# Antibody Fv variants against a DUF4440 domain-containing protein

The target is a DUF4440 domain-containing protein from Flavobacteriales.

Target sequence: MQKPTMQVWTDAWKKADPEVFKNVYAENGLIFPPNKPVVVGKENILDFMKGGLGKVDVFFEADSLELSENLAFEYGVFKDVEAESGKVMGEGKYSVTWILENSVWKILCHSWEMPVKL

Starting Fv, numbered sequentially along each chain: VH: EVQLVQSGAEVKKPGSSVKVSCKASGGTVRRYGISWVRQAPGQGLEWMGGISFITGEANYAQKFQGRVTITADESTSTAYMELSSLRSEDTAVYYCARVRQLEGLLDSWGQGTLVTVSS VL: NFMLTQPHSVSESPGKTVTISCTRSSGSIGSHYVYWYQQRPGSAPTTVIYRNDKLASGVPDRFSGSIDSSSNSASLTISGLKTEDEADYYCQSIDYPFKNLVFGGGTKLTVL

The predicted pose of the binder on its target:
Amino acid sequence: MQKPTMQVWTDAWKKADPEVFKNVYAENGLIFPPNKPVVVGKENILDFMKGGLGKVDVFFEADSLELSENLAFEYGVFKDVEAESGKVMGEGKYSVTWILENSVWKILCHSWEMPVKL
Amino acid sequence: EVQLVQSGAEVKKPGSSVKVSCKASGGTVRRYGISWVRQAPGQGLEWMGGISFITGEANYAQKFQGRVTITADESTSTAYMELSSLRSEDTAVYYCARVRQLEGLLDSWGQGTLVTVSS
Amino acid sequence: NFMLTQPHSVSESPGKTVTISCTRSSGSIGSHYVYWYQQRPGSAPTTVIYRNDKLASGVPDRFSGSIDSSSNSASLTISGLKTEDEADYYCQSIDYPFKNLVFGGGTKLTVL
């Protein structure tokens, strides 16, 4: 059984093709943006994110990945990187629940935050 | 404190392959990857590629793309590097090192494995 | 993709100060952290500087790291040079788009 990978998200985001990107998410996928309402469904997720597609590269490093049959849970850290300069523009932490949808791992739930400076 | 222990030295003929192991002990490899770095006699350090224990994803330096395969067995905390189509120029000490992939620091190194390629 | 260029060798007398440069070929040196490793003959490298200018655990404070944007380089500086500092030194950084690690060519430090 192949493990899910956030590299699929990174690649789809960089490609900046709306159809490719939305299909990283499950049909009824969810995102939990910081300080905003939950966004429901892959079409609405695309609408929420499409203005930023490919503007920066986003890289993930998993701290944990746990699989059980058709579900997987992952959390870790990410960095936003300016493509031409390679400069780190931002960083934070994420969690993702994956689900097998037609034998393909899709993101069911995606939550992230960026630390607030105190 | 994590320790990385590599397999022993090897002597190989040109055209063959070598597979070097790197076992982590004394700690978990959770949240880390393994990088492979080689050093030919009298030469500098050369990064070959790396892998995440968590995801199993590997990446390779362009120079080695197609000749190197890096794998990991999370259950045994062991990473492997296999280099195919060996040439005399591949004679080197091969190191594994632990890395946080998005940081890039190699914070713990194996003892090195000498691979000698001779006809 | 970029390269890191170091002098092949440097030498200096005990008690003096030596600086080893690490020049980045394209893109800004400040785009990513620079790490410095020390390697003695027959041994694996060990970290001396991480994140540009932070001392690794157990490294004497006569070692320091710095970044110079005008020359697009990083530097390792060793003051109060001791014979035990004789080793090879490597700078290293990451090429984020490909997550590749990039080493400098290495510098042999001789203490005379």
């Amino acid at each position: 059984m192949q493990k899910p990978t956030m590299q699929v998200w990174t690649d789809a985001w960089k490609k900046a093709d709306p159809e490719v990107f939305k299909n990283v998410y499950a049909e009824n996928g969810l995102i939990f943006p910081p300080n905003k309402p939950v966004v429901v469904g892959k079409e609405n997720i695309l609408d929420f994110m499409k203005g930023g597609l490919g503007k920066v590269d986003v890289f993930f490093e998993a701290d944990s990945l746990e699989l059980s049959e058709n579900l997987a849970f992952e959390y870790g850290v990410f960095k936003d990187v300016e493509a031409e300069s390679g400069k780190v523009m931002g960083e934070g932490k994420y969690s993702v629940t994956w689900i097998l949808e037609n034998s393909v791992w899709k993101i069911l739930c995606h939550s992230w935050e960026m630390p607030v400076k105190l | 404190e994590v320790q990385l222990v590599q397999s022993g030295a090897e002597v190989k003929k040109p055209g063959s392959s070598v597979k070097v192991s790197c076992k982590a002990s004394g700690g978990t490899v959770r949240r880390y990857g393994i990088s492979w770095v080689r050093q030919a006699p009298g030469q500098g350090l050369e990064w070959m590629g790396g892998i995440s224990f968590i995801t199993g994803e590997a990446n390779y330096a362009q120079k080695f793309q197609g000749r190197v395969t890096i794998t990991a067995d999370e259950s045994t905390s062991t990473a492997y590097m296999e280099l195919s189509s060996l040439r005399s120029e591949d004679t080197a000490v091969y190191y594994c090192a632990r890395v946080r992939q998005l940081e890039g620091l190699l914070d713990s190194w194996g003892q090195g494995t000498l691979v000698t390629v001779s006809s | 993709n970029f390269m890191l260029t170091q002098p092949h060798s440097v030498s200096e007398s005990p008690g003096k100060t030596v600086t080893i440069s690490c020049t980045r070929s394209s893109g800004s040196i400040g785009s990513h952290y620079v790490y410095w490793y020390q390697q003695r003959p027959g041994s694996a490298p060990t970290t001396v500087i991480y994140r540009n200018d932070k001392l690794a655990s157990g490294v004497p404070d006569r070692f320091s790291g710095s970044i110079d944007s005008s020359s697009n380089s990083a530097s390792l500086t060793i003051s109060g040079l001791k014979t035990e500092d004789e080793a090879d030194y490597y700078c290293q950084s990451i090429d984020y788009p490909f997550k590749n690690l990039v080493f400098g060519g290495g510098t042999k430090l001789t203490v005379l």

All structures and changes in binding described here are computational predictions rather than experimental observations.

## The heavy-chain loops and the target's strands

Heavy E57S + L102Y is far less likely to bind than its parent, the starting design, by the model. In the parent, heavy E57 in CDR-H2 hydrogen-bonds to target T5, while heavy L102 in CDR-H3 nestles against target F59, F60, E61, F78 and K79. The variant cannot be placed reliably. Tyrosine may be too bulky for the leucine's site, although the two mutations' effects are not separated.

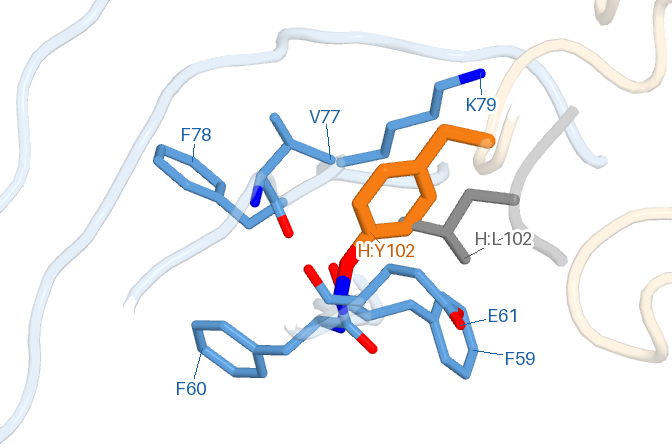
Heavy L102Y, with the old side chain in gray, the new one in orange and target F59–E61 and V77–K79 in blue. Throughout, dashed lines are the polar contacts of just the one model drawn; the text goes by what most predictions agree on, which may be fewer bonds.

The model also rates heavy R31Y + R100N much less likely to bind. Heavy R31 in CDR-H1 rests against target D63, and heavy R100 in CDR-H3 forms salt bridges with target E61 and D63. No dependable structure emerges, but withdrawing positive charge from this acidic patch is a plausible cause.

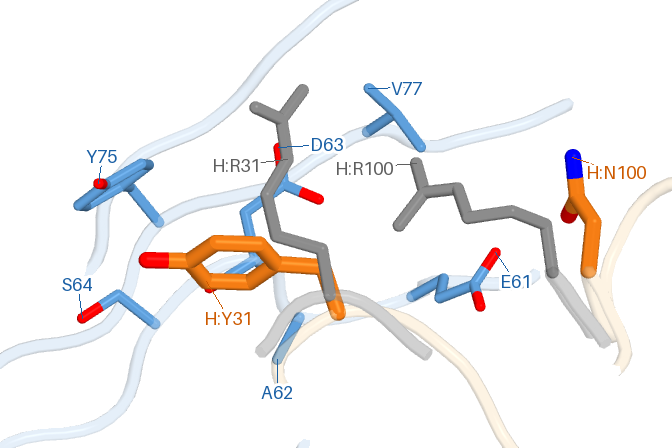
Heavy R31Y + R100N, overlaid on the parent's pose beside target E61–S64, Y75 and V77.

Heavy Q101M alone sharply lowers the predicted likelihood of binding. This CDR-H3 glutamine makes a backbone hydrogen bond to target E61, which methionine could in principle keep. The variant's placement is uncertain, and the parent's contacts do not explain so large a loss.

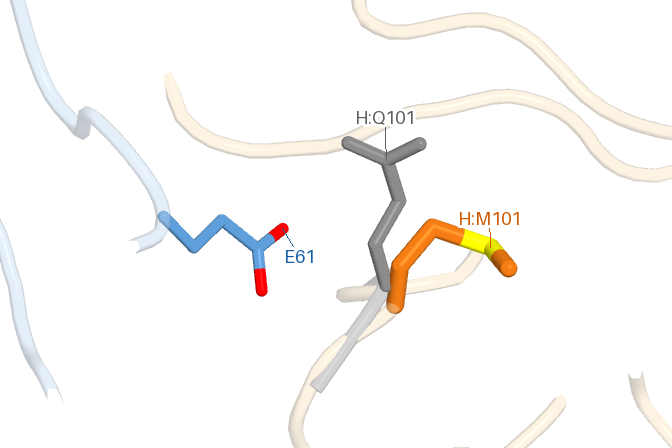
Heavy Q101M next to target E61.

## CDR-L3 and CDR-H2 near the target's N terminus

With light K99S, modelled binding becomes far less likely. The CDR-L3 lysine hydrogen-bonds to Q7 in a target helix and lies against target F59. Serine is probably too short to do both, though its own contacts cannot be assigned with confidence.

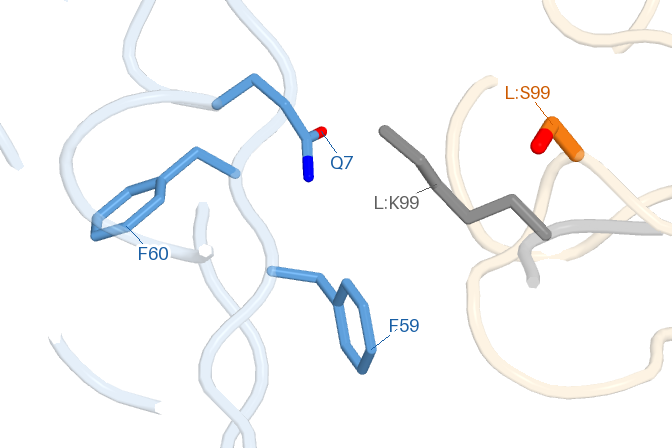
Light K99S, superposed on the parent's pose with target Q7, F59 and F60.

Heavy E57H is about as likely to bind as the parent, by the model, and is not carried forward. The hydrogen bond to target T5 gives way to a glancing contact between the histidine and target Q7. That bond therefore seems dispensable, which points to heavy L102Y as the likelier problem in the first variant without proving it.

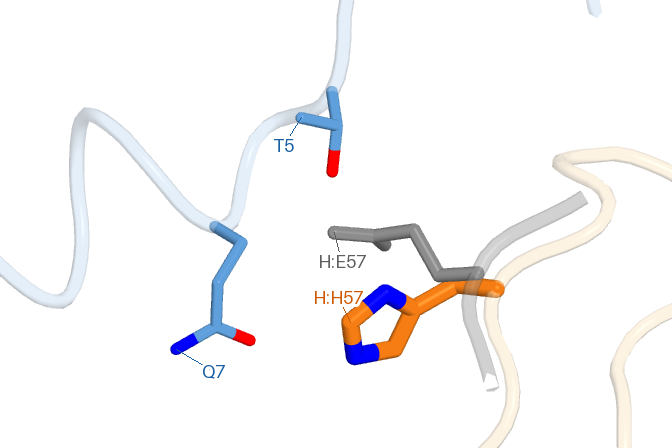
Heavy E57H with target T5 and Q7.

## CDR-H3 and the light-chain loops

Combining heavy R100H + light S31G makes binding much less likely in the prediction. The parent has salt bridges from heavy R100 to target E61 and D63, while light S31 in CDR-L1 bonds to the target S85 backbone and touches target K87. Histidine is shorter than arginine and mostly neutral, and glycine has no hydroxyl. Either change could contribute, and the variant has no reliable orientation.

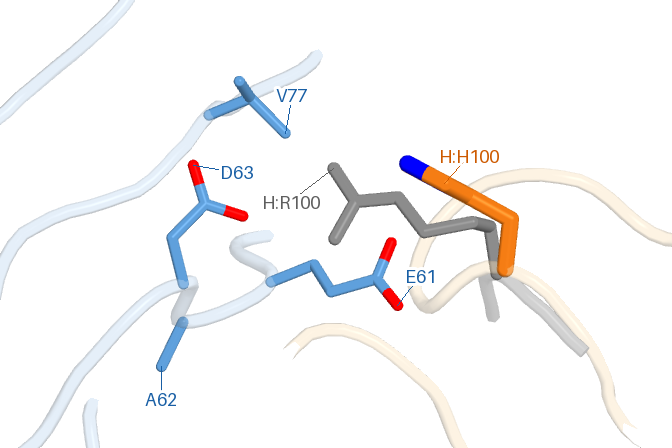
Heavy R100H, laid onto the parent's pose near target E61, A62, D63 and V77.

For heavy L102F + light Y96D, the computed likelihood of binding falls steeply. Heavy L102 and light Y96, in CDR-L3, both lean on target F59, and the tyrosine also meets target V81. The new contacts are uncertain. Phenylalanine may crowd the leucine's site, and aspartate would bring a charge against nonpolar side chains.

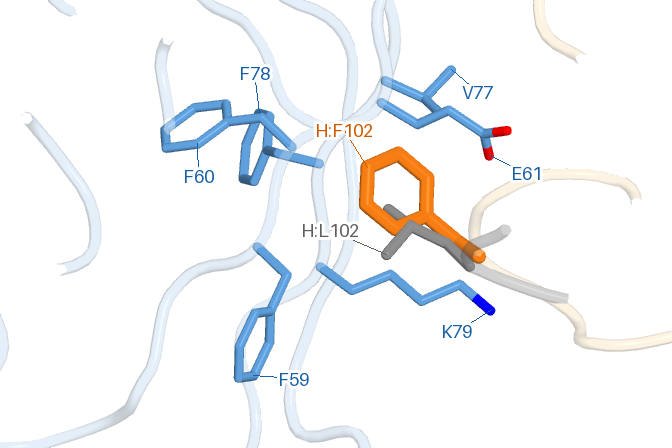
Heavy L102F, overlaid on the parent's pose among target F59–E61 and V77–K79.

Heavy R100D + Q101N is far less likely to bind, according to the model, which finds no trustworthy arrangement for it. Aspartate would face target E61 and D63 with a like charge, presumably turning attraction into repulsion. Asparagine shortens the neighboring residue that makes a backbone bond to target E61, and its share of the loss is unknown.

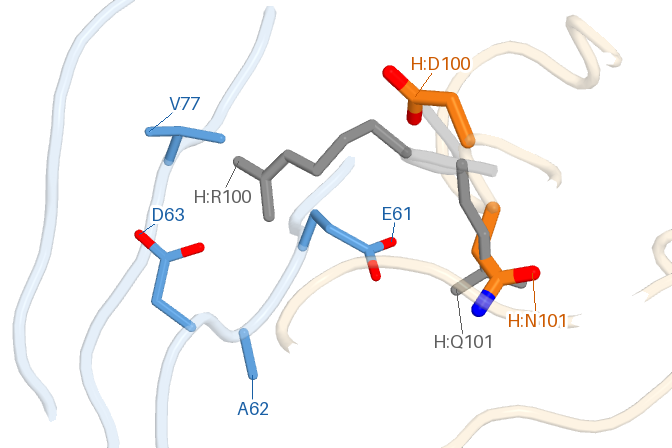
Heavy R100D + Q101N with target E61, A62, D63 and V77.

Light H32D leaves the Fv less likely to bind by the model, though the drop is smaller than the earlier ones. The CDR-L1 histidine sits against target G86 and hydrogen-bonds to its backbone. A charged aspartate cannot donate a side-chain hydrogen bond, which may matter here, but its position is not reliably predicted. The starting design remains the parent.

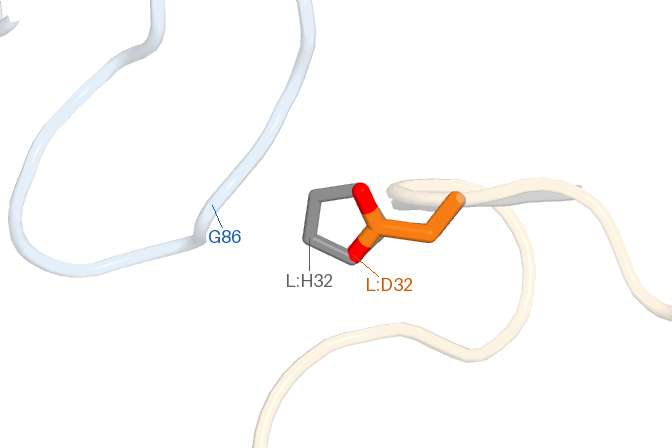
Light H32D, superposed on the parent's pose beside target G86.

## The target's A62–L65 strand and S85–V88 loop

Heavy I54V is more likely to bind, by the model, and becomes the parent. In CDR-H2, valine keeps the isoleucine's packing against target A62, D63, S64 and L65 but loses a backbone hydrogen bond to target K3. Elsewhere, light S31 gains a backbone-to-backbone bond with target V88. The smaller branched side chain may let the Fv settle more favorably across both sites.

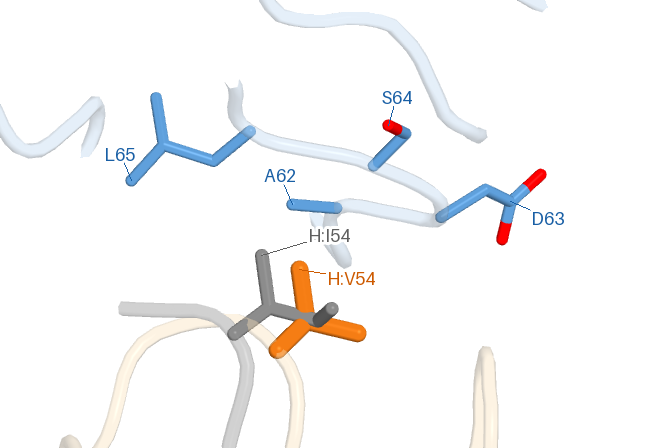
Heavy I54V against target A62–L65.

Light S31N + P97N raises the predicted likelihood of binding, and both mutations are carried forward. Light N31 keeps the bond to the target S85 backbone and the contact with target K87, and now touches target G86, but loses the backbone bond to target V88. In CDR-L3, light N97 packs against target F59, which the proline only grazes.

Light F98 also gains contact with target F59 and K79, and heavy Q101 packs against target E61, while light Y96 loses contact with target K79 and V81. Heavy E103 no longer lies near the like charge of target E91. Added packing and reduced repulsion could both help, but neither mutation can be credited alone.

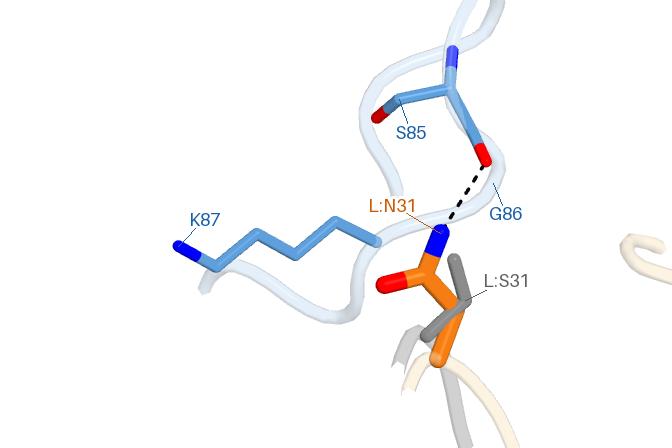
Light S31N with target S85, G86 and K87.

With heavy R100E + light N31F, the model finds binding far less likely and cannot settle on a complex. Glutamate reverses the charge that pairs with target E61 and D63, and phenylalanine cannot supply the side-chain hydrogen bond to the target S85 backbone. Every variant that replaces heavy R100 fares very poorly, suggesting that the arginine matters, although each carries a second mutation.

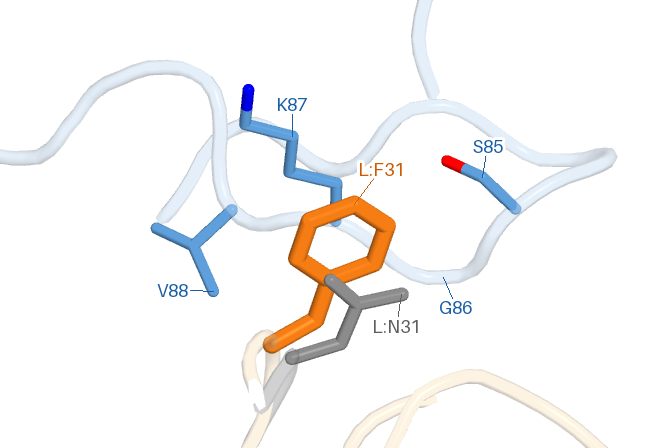
Light N31F, laid onto the parent's pose alongside target S85–V88.

Heavy R31K + light H32N makes binding more likely in the model and gives the next parent. The lysine keeps a positive charge against target D63, and the asparagine, a neutral hydrogen-bond donor, keeps the bond to the target G86 backbone. Light Y96 regains target K79 and V81 and adds target V88. Heavy L102 loses its contact with target V77 and its backbone bond to target K79, and light N31 no longer rests on target G86. The benefit may come from this repacking, with each mutation's share unresolved.

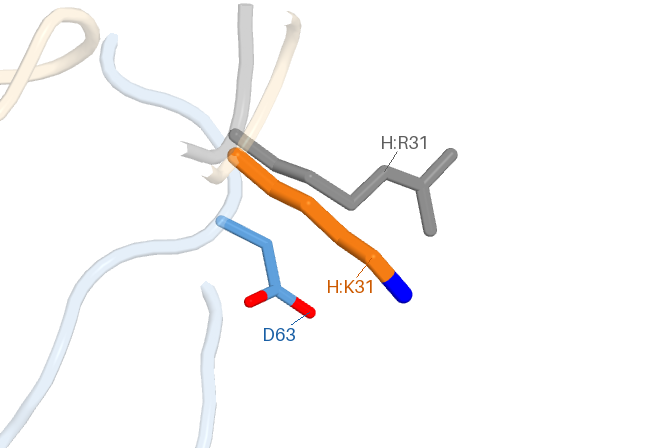
Heavy R31K beside target D63.

Heavy V54Y + light K99T is predicted to be much less likely to bind and is not kept. Tyrosine may overfill the space where valine meets target A62–L65. Threonine, like serine before it, probably lacks the lysine's reach to target Q7 and F59. Without a dependable structure for the variant, both explanations remain tentative.

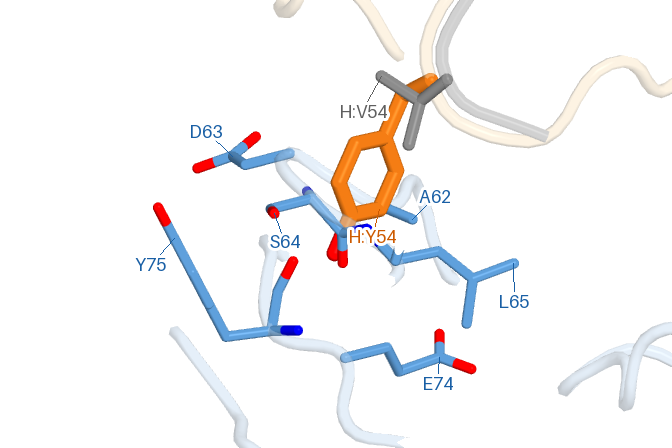
Heavy V54Y, overlaid on the parent's pose with target A62–L65, E74 and Y75.

## The interface as a whole

The best design in the series carries heavy R31K + I54V and light S31N + H32N + P97N. By the model, it is far more likely to bind than the starting design, and its interface is predicted with confidence.

Final Fv: VH: EVQLVQSGAEVKKPGSSVKVSCKASGGTVRKYGISWVRQAPGQGLEWMGGISFVTGEANYAQKFQGRVTITADESTSTAYMELSSLRSEDTAVYYCARVRQLEGLLDSWGQGTLVTVSS VL: NFMLTQPHSVSESPGKTVTISCTRSSGSIGNNYVYWYQQRPGSAPTTVIYRNDKLASGVPDRFSGSIDSSSNSASLTISGLKTEDEADYYCQSIDYNFKNLVFGGGTKLTVL

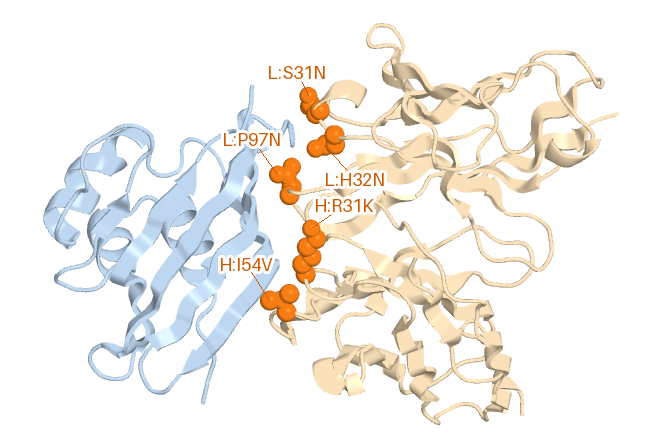
The whole final complex, with the target in pale blue, the Fv in pale orange and side chains that differ from the start as orange spheres.

Along the target's strands, the predictions favor positive charge facing E61 and D63, supplied by arginine at heavy 100 and lysine at heavy 31. They also favor glutamine at heavy 101 and modestly sized aliphatic side chains: leucine at heavy 102 against target F59–E61, F78 and K79, and valine at heavy 54 against target A62–L65. Tyrosine at light 96 and lysine at light 99 add packing on target F59, with the lysine also reaching target Q7.

At the target's loop, the predictions favor hydrogen-bond donors. In the final design, light N31 and R24 bond to the backbone of target S85, light N32 to that of target G86, and light N97 to that of target E84. Heavy 57 appears less demanding, accepting glutamate or histidine.

Single mutations argue against methionine at heavy 101, serine at light 99 and aspartate at light 32. Paired mutations suggest, less directly, avoiding the loss of arginine at heavy 100, aromatic rings at heavy 54 or 102, and an acidic residue at light 96.